The antibody Fv studied here covered a surface of the bacterial ribosomal protein uL24 formed by several short strands and the cysteine-bearing loops between them. Acidic and basic side chains lay on one side of this surface, and exposed leucines on the other.

Target sequence: MKKIRKGDKVKVIAGNDRGREGDVMRVYPNIERIIVKGVGIITRHQRPTQRQREGGIIEREGTIPLSNVLLICPECDRPTRVGFTVLETGEKLRLCKQCGQSFD

Starting binder: VH: QVQLVQSGAEVKKPGASVKVSCKASGYTFTDYNIHWVRQAPGQGLEWMGWISTYSGNPNYAQKFQGRVTMTRDTSISTAYMELSRLRSDDTAVYYCARRQNFGETPGFLGLAYWGQGTLVTVSS VL: DIQMTQSPSSLSASVGDRVTITCRASQSIKGGLNWYQQKPGKAPKLLIYAASSLQSGVPSRFSGSGSGTDFTLTISSLQPEDFATYYCQQDFDRTRTFGQGTKVEIK

Predicted complex (target, then binder):
């Protein structure tokens, strides 16, 4: 079970975007990197395509290290490390180490 | 010893607003959300929402969206709930509440600490 | 919002009776269910959290069970001080929906 998932809100705690917050758009667990909306913006020259006839310079989110973020707890809004709670069914839920709330 | 002490009873006319305060003591105020729950005479408990005392961001029950404003002042450890455009069916006792201490048992946690309640009466 | 439905709405029972109150959620809340007791003129008191965990200071005659959508509060031997209204509450998602309450009257 992964600590940070697509759709989570995170706070950047290190790197050029330190202090920024955003929603996780994608997680690359094998290289331990993520894409966070509005964070790690890079510029790229884009060639014209069938769907985008005007090429040019675009900005989009690049990847940042997973270690550079903390989850923002959906209950208490605090940046937190994530633990796990095991239900009697054997299922795991994530656990906010700041406020003790379990969440999916 | 966690305490939540609420402001006194209020009488309001329809169309007015009311703002109830909840002063917390005995713990670090910004560590726990404050929930607001109301109870009309002879009726059940109705959850209105919570406010993060850390961030100031509220989360409102859908029924109250657009009429309720929850705020807090961290310098005096006080949460506020304001309900606008009052109707006679808003007559109720309004409670603030806080969750159990975290770290005792992992998992889901309930509202263990409650204010004494504030009666708001809406009548012409 | 997740809807919580309690049954029965009220009941009368004698001291010593086994009392069972049920609570059903409109969708799975797994084990995110709390039970409260409320006496007239008082704030609610937390009895059971996480479906089955007994809050400190609550007598052992109170117990909770269930998971998913169906939950039960049991009082194994009703006492005179158990005259009260009981509420379930889900805390699975970011809302905290209460059931409508069950009034327990002592015969």
């Amino acid at each position: 079970m992964k600590k940070i998932r697509k759709g989570d809100k995170v706070k950047v705690i290190a790197g050029n975007d330190r202090g920024r917050e955003g929603d996780v758009m994608r997680v690359y667990p094998n290289i331990e990197r993520i894409i966070v909306k509005g964070v790690g913006i890079i510029t790229r020259h884009q060639r014209p395509t069938q769907r985008q006839r005007e090429g040019g310079i675009i900005e989009r989110e690049g990847t940042i290290p997973l270690s550079n973020v903390l989850l923002i707890c959906p209950e208490c809004d605090r940046p937190t490390r994530v633990g796990f709670t095991v239900l009697e069914t054997g299922e795991k839920l994530r656990l906010c180490k700041q406020c003790g709330q379990s969440f999916d | 010893q966690v305490q939540l002490v609420q402001s006194g009873a209020e009488v309001k006319k329809p169309g007015a607003s009311v703002k109830v305060s909840c002063k917390a003591s005995g713990y670090t105020f910004t560590d726990y959300n404050i929930h607001w729950v109301r109870q009309a005479p002879g009726q059940g408990l109705e959850w209105m929402g919570w406010i993060s005392t850390y961030s100031g961001n509220p989360n409102y029950a859908q029924k109250f969206q657009g009429r309720v404003t929850m705020t807090r002042d961290t310098s005096i450890s006080t949460a506020y709930m304001e309900l606008s455009r009052l109707r006679s069916d808003d007559t109720a006792v309004y409670y603030c509440a806080r969750r159990q201490n975290f770290g005792e048992t992992p998992g889901f946690l309930g509202l263990a600490y409650w204010g004494q309640g504030t009666l708001v009466t809406v009548s012409s | 919002d997740i809807q919580m439905t309690q049954s029965p709405s009220s009941l009368s029972a004698s001291v010593g009776d086994r009392v069972t109150i049920t609570c059903r959620a409109s969708q799975s809340i797994k084990g995110g269910l709390n039970w409260y007791q409320q006496k007239p003129g008082k704030a609610p008191k937390l009895l059971i959290y996480a479906a089955s965990s007994l809050q400190s200071g609550v007598p052992s005659r109170f117990s909770g069970s269930g998971s998913g959508t169906d939950f039960t509060l049991t009082i194994s031997s009703l006492q005179p001080e158990d005259f009260a209204t009981y509420y379930c509450q889900q805390d699975f998602d970011r809302t905290r929906t209460f059931g409508q309450g069950t009034k327990v009257e002592i015969k």

Residues were numbered sequentially along each chain, and binder residues carry the label VH or VL. All structures and effects on binding came from computational prediction, not from experiment. Each variant was built on, and compared with, the best design so far, called the template.

Changing G to H at position 107 and L to F at position 109, both in CDR-H3 of VH, was predicted to be a large setback. The backbone of VH G107 had hydrogen-bonded to target S102, while VH L109 had only grazed target C99 and G100. The variant could not be placed reliably on the target, and neither change could be blamed individually.

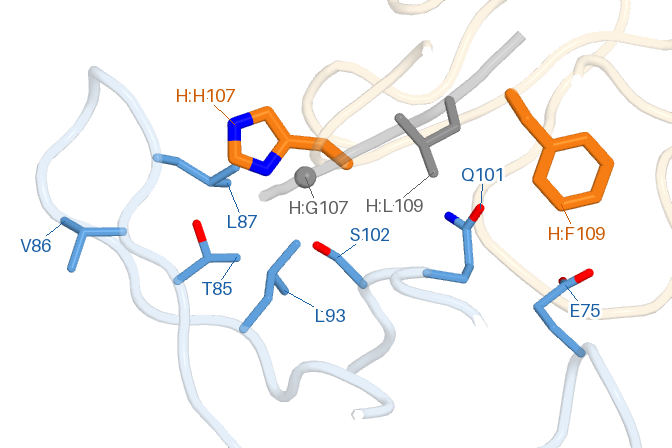
VH G107H and L109F near target L93, Q101 and S102, with old side chains in gray, new ones in orange and target residues in blue. Only one of the repeated predictions is pictured each time, with dashes for its possible hydrogen bonds; only those that persist from model to model count as bonds in the text.

The variant with only G to L at position 107 of VH was predicted to bind worse. It too lacked a dependable pose. Glycine permits close approach and unusual backbone angles, so a side chain may have hindered the hydrogen bond to target S102 in this template.

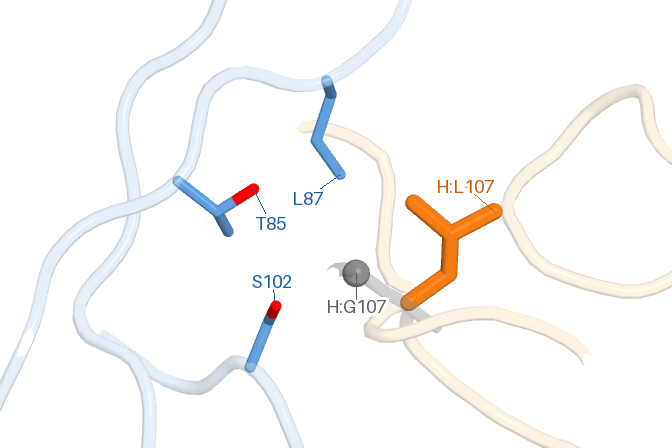
VH G107L beside target T85, L87 and S102.

For W to N at position 50 of VH, in CDR-H2, the computed verdict was much improved binding. The tryptophan had rested against target E75, whereas the asparagine hydrogen-bonded to it. A small amide probably suited the carboxylate better than a bulky, largely nonpolar ring. This variant became the template.

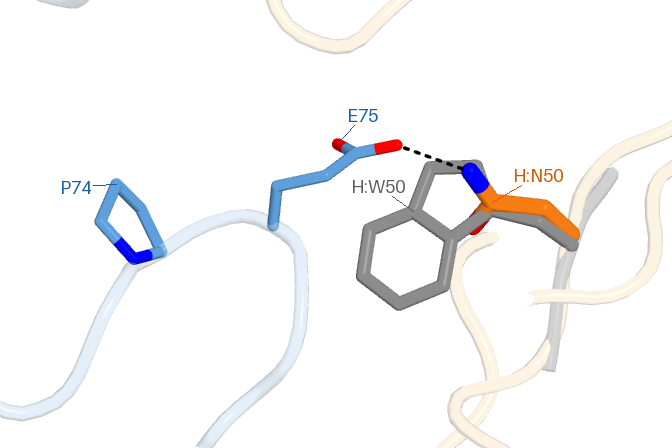
VH W50N with target P74 and E75.

Changing S to R at position 55 and N to K at position 57 of VH was a predicted improvement. Both original CDR-H2 residues had hydrogen-bonded to target D77. Now VH R55 formed salt bridges with target E21 and D77, and VH K57 lay against D77, although VH S52 stopped packing there. Complementing this acidic patch apparently outweighed bringing both positive charges near target K9. The pair was carried forward, with their separate contributions unresolved.

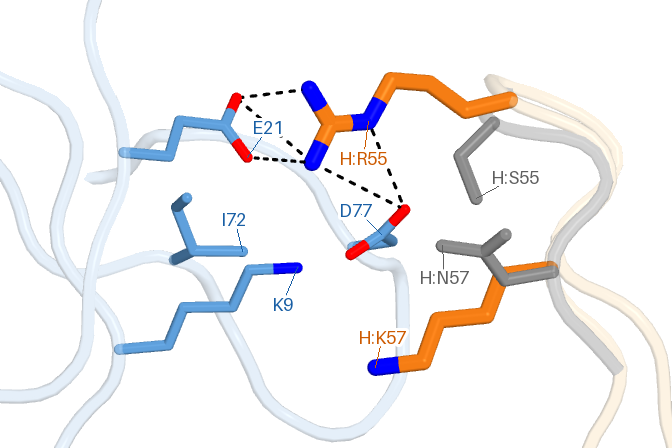
VH S55R and N57K among target K9, E21 and D77.

The variant combining P to D at position 106 of VH with D to S at position 91 of VL was expected to bind far worse. VH D106 kept the proline's contact with target L95 and reached G100, and VL S91 kept the backbone hydrogen bond to target Q101. However, the bond from VH N50 to target E75 disappeared. A charge against a leucine may have been costly, but the VL change could equally have been responsible.

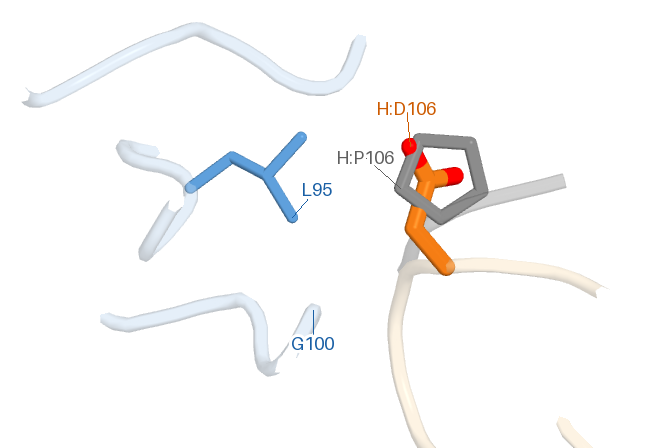
VH P106D next to target L95 and G100.

With R to Y at position 99 of VH, in CDR-H3, predicted binding worsened. The arginine had both packed against and hydrogen-bonded to target Q101, and the tyrosine kept only the packing. The rigid ring seemingly could not replace a flexible hydrogen-bond donor, even though VL R94 gained a salt bridge to target E75.

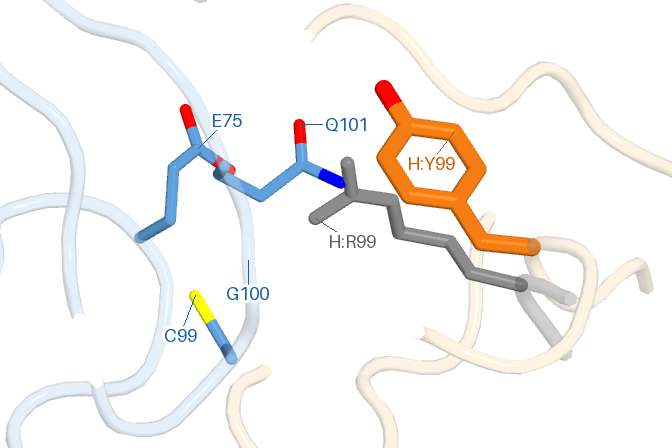
VH R99Y near target E75, C99 and Q101.

Changing N to Y at position 33 of VH, in CDR-H1, was a setback in the model. The asparagine had hydrogen-bonded to the backbone of target E75. The tyrosine packed against E75 and D77 and bonded to the latter, but the binder shifted, breaking the hydrogen bonds from VH N50 to target E75 and from VH S52 to the target C76 backbone. The ring was probably too large for the existing polar network.

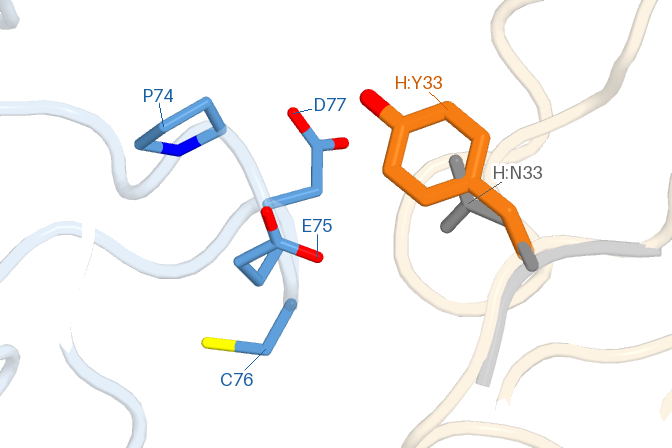
VH N33Y with target E75, C76 and D77, the earlier binder superimposed on the new pose.

The variant with P to W at position 106 of VH and S to H at position 52 of VL was predicted to bind about as well as the template. The tryptophan gave up the proline's packing on target L95 and merely brushed T85. VL position 52 remained at the fringe of target E88. Neither larger residue found a substantial contact, and the template was retained.

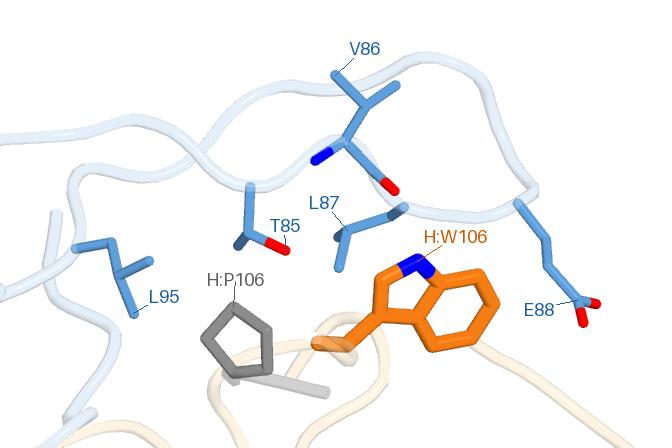
VH P106W near target T85, E88 and L95.

For R to Q at position 99 and G to Y at position 107 of VH, the computed verdict was much poorer binding. The glutamine bonded to the backbone of target C99 in place of the arginine's contacts with Q101. The tyrosine leaned on target T85, losing the main-chain hydrogen bond that glycine made with target G100 in this template. Either loss could have loosened CDR-H3.

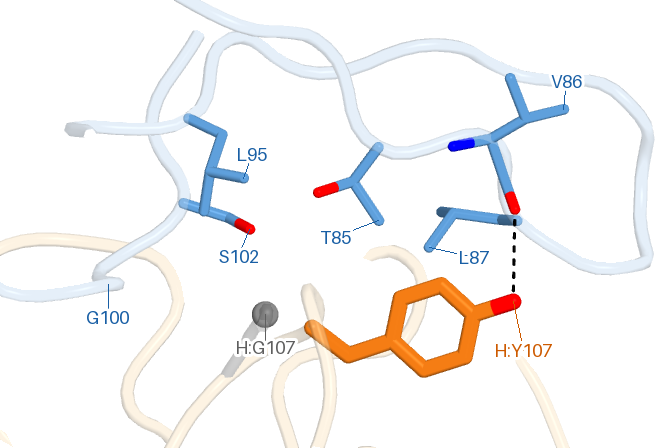
VH G107Y among target T85, G100 and S102.

Changing F to W at position 102 of VH and R to K at position 94 of VL was a predicted setback. The tryptophan preserved the packing along target K97 to G100 and added a hydrogen bond to the Q98 backbone. The lysine, however, scarcely reached target P74, where the arginine had packed and bonded to the backbone. The contacts pointed toward the VL change as the cause, though it was not tested alone.

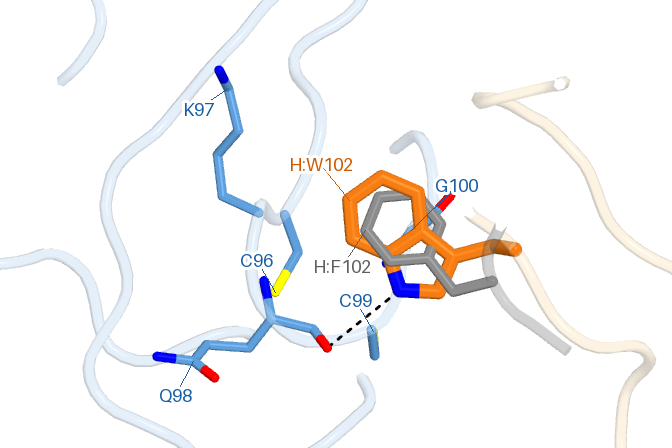
VH F102W against target K97, Q98, C99 and G100.

The variant with D to V at position 91 of VL, in CDR-L3, was expected to bind much worse. Its backbone hydrogen bond to target Q101 was lost, as were the bonds from VH N50 to target E75 and VH S52 to target C76. Because valine offers the same backbone groups, the branched, nonpolar side chain probably acted indirectly, by disturbing how both chains sat on the target.

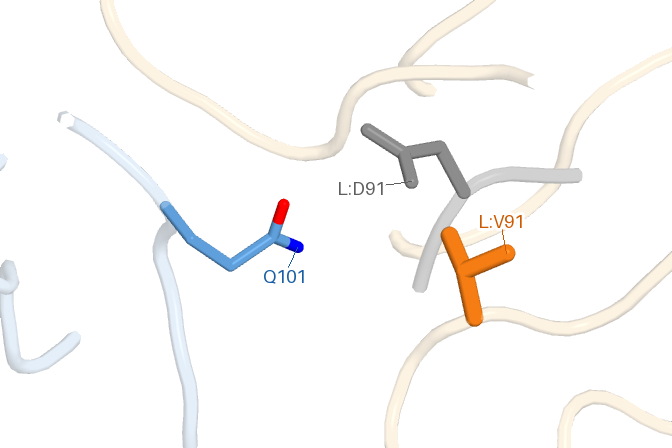
VL D91V beside target Q101.

With D to E at position 31 and G to L at position 107 of VH, predicted binding held steady. The glutamate lost the aspartate's salt bridge to target R78, and the leucine lost the main-chain bond to target G100, while VL R94 gained a salt bridge to target E75. The contacts did not readily explain this result, but the earlier cost of leucine at 107 evidently depended on context. Neither change was kept.

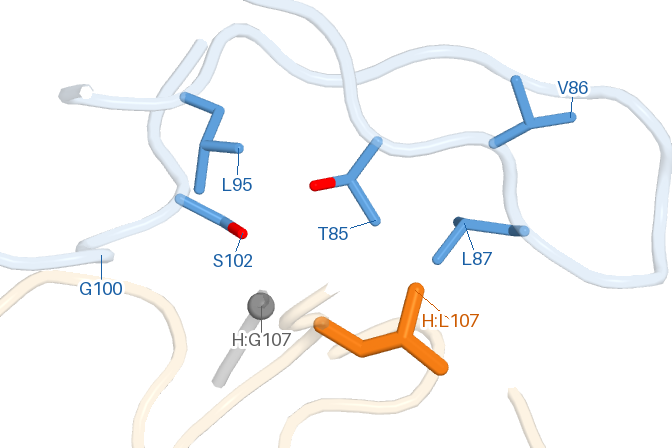
VH G107L near target T85, G100 and S102.

Changing P to M at position 106 and L to F at position 109 of VH was an improvement in the model. The methionine maintained the packing on target L95, and the phenylalanine extended the leucine's contact from target G100 to Q101. The backbone of VH G107 gained a hydrogen bond to target Q101, and VH N33 gained one to E75, though VL K30 lost a salt bridge to target D104. The nonpolar pair may have seated CDR-H3 more snugly, and both changes entered the template. Phenylalanine at 109 was thus acceptable, at least in this setting, with glycine at 107.

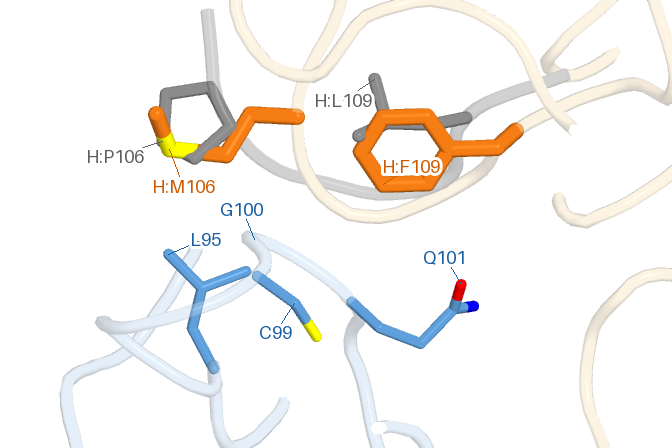
VH P106M and L109F against target L95, G100 and Q101.

The variant with R to T at position 96 of VL was predicted to bind far worse. The arginine had linked the two target loop regions through a salt bridge to E75 and a hydrogen bond to Q101, whereas the short threonine made no lasting contact. VL D91 now lay close to target E75, suggesting that the arginine had also offset repulsion between these acids.

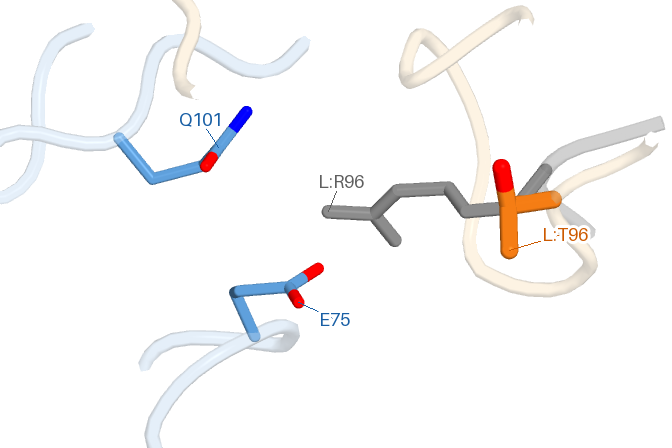
VL R96T with target E75 and Q101.

For R to E at position 55 and K to D at position 57 of VH, the computed verdict was sharply worsened binding. The arginine had paired with target E21 and D77, and the lysine had packed on D77. No credible pose emerged with acids in their place. Repulsion from the acidic patch was the likely reason, despite the nearby positive charge of target K9.

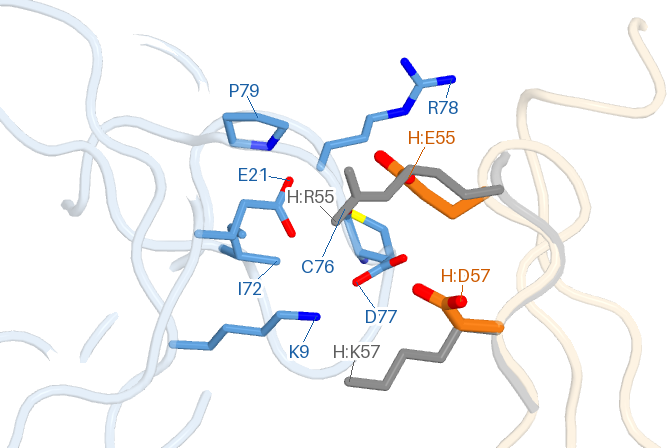
VH R55E and K57D near target K9, E21 and D77, the variant superimposed on the earlier design's pose.

The best design overall carried N50, R55, K57, M106 and F109 in VH, with VL unchanged. It was predicted to bind far better than the starting Fv, and its interface was modelled with confidence.

Final binder: VH: QVQLVQSGAEVKKPGASVKVSCKASGYTFTDYNIHWVRQAPGQGLEWMGNISTYRGKPNYAQKFQGRVTMTRDTSISTAYMELSRLRSDDTAVYYCARRQNFGETMGFFGLAYWGQGTLVTVSS VL: DIQMTQSPSSLSASVGDRVTITCRASQSIKGGLNWYQQKPGKAPKLLIYAASSLQSGVPSRFSGSGSGTDFTLTISSLQPEDFATYYCQQDFDRTRTFGQGTKVEIK

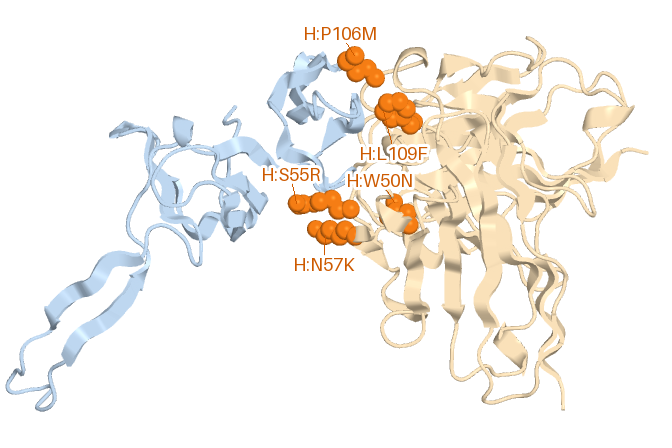
The final complex, with the target in pale blue, the binder in pale orange and side chains differing from the start as orange spheres.

The predictions favored a binder that met the target's acidic residues with positive charges and compact polar groups. Target E21 and D77 were best served by the basic pair at VH 55 and 57, and target E75 by VL R94, VL R96 and VH N33. Asparagine was strongly preferred to tryptophan at VH 50, although its bond to E75 did not persist in the final model. VH T30, D31 and Y54 engaged target R78, with the D31 salt bridge appearing replaceable in a paired change.

Across target L93, L95 and C99 to S102, the predictions favored nonpolar packing by VH F102, M106, F108 and F109, together with hydrogen bonds from VH R99 and VL D91. Glycine remained the safest choice at VH 107, where the backbone bonded directly to the target. They argued against acids at VH 55 and 57, tyrosine at VH 33 or 99, valine at VL 91, and a short, neutral replacement for VL R96.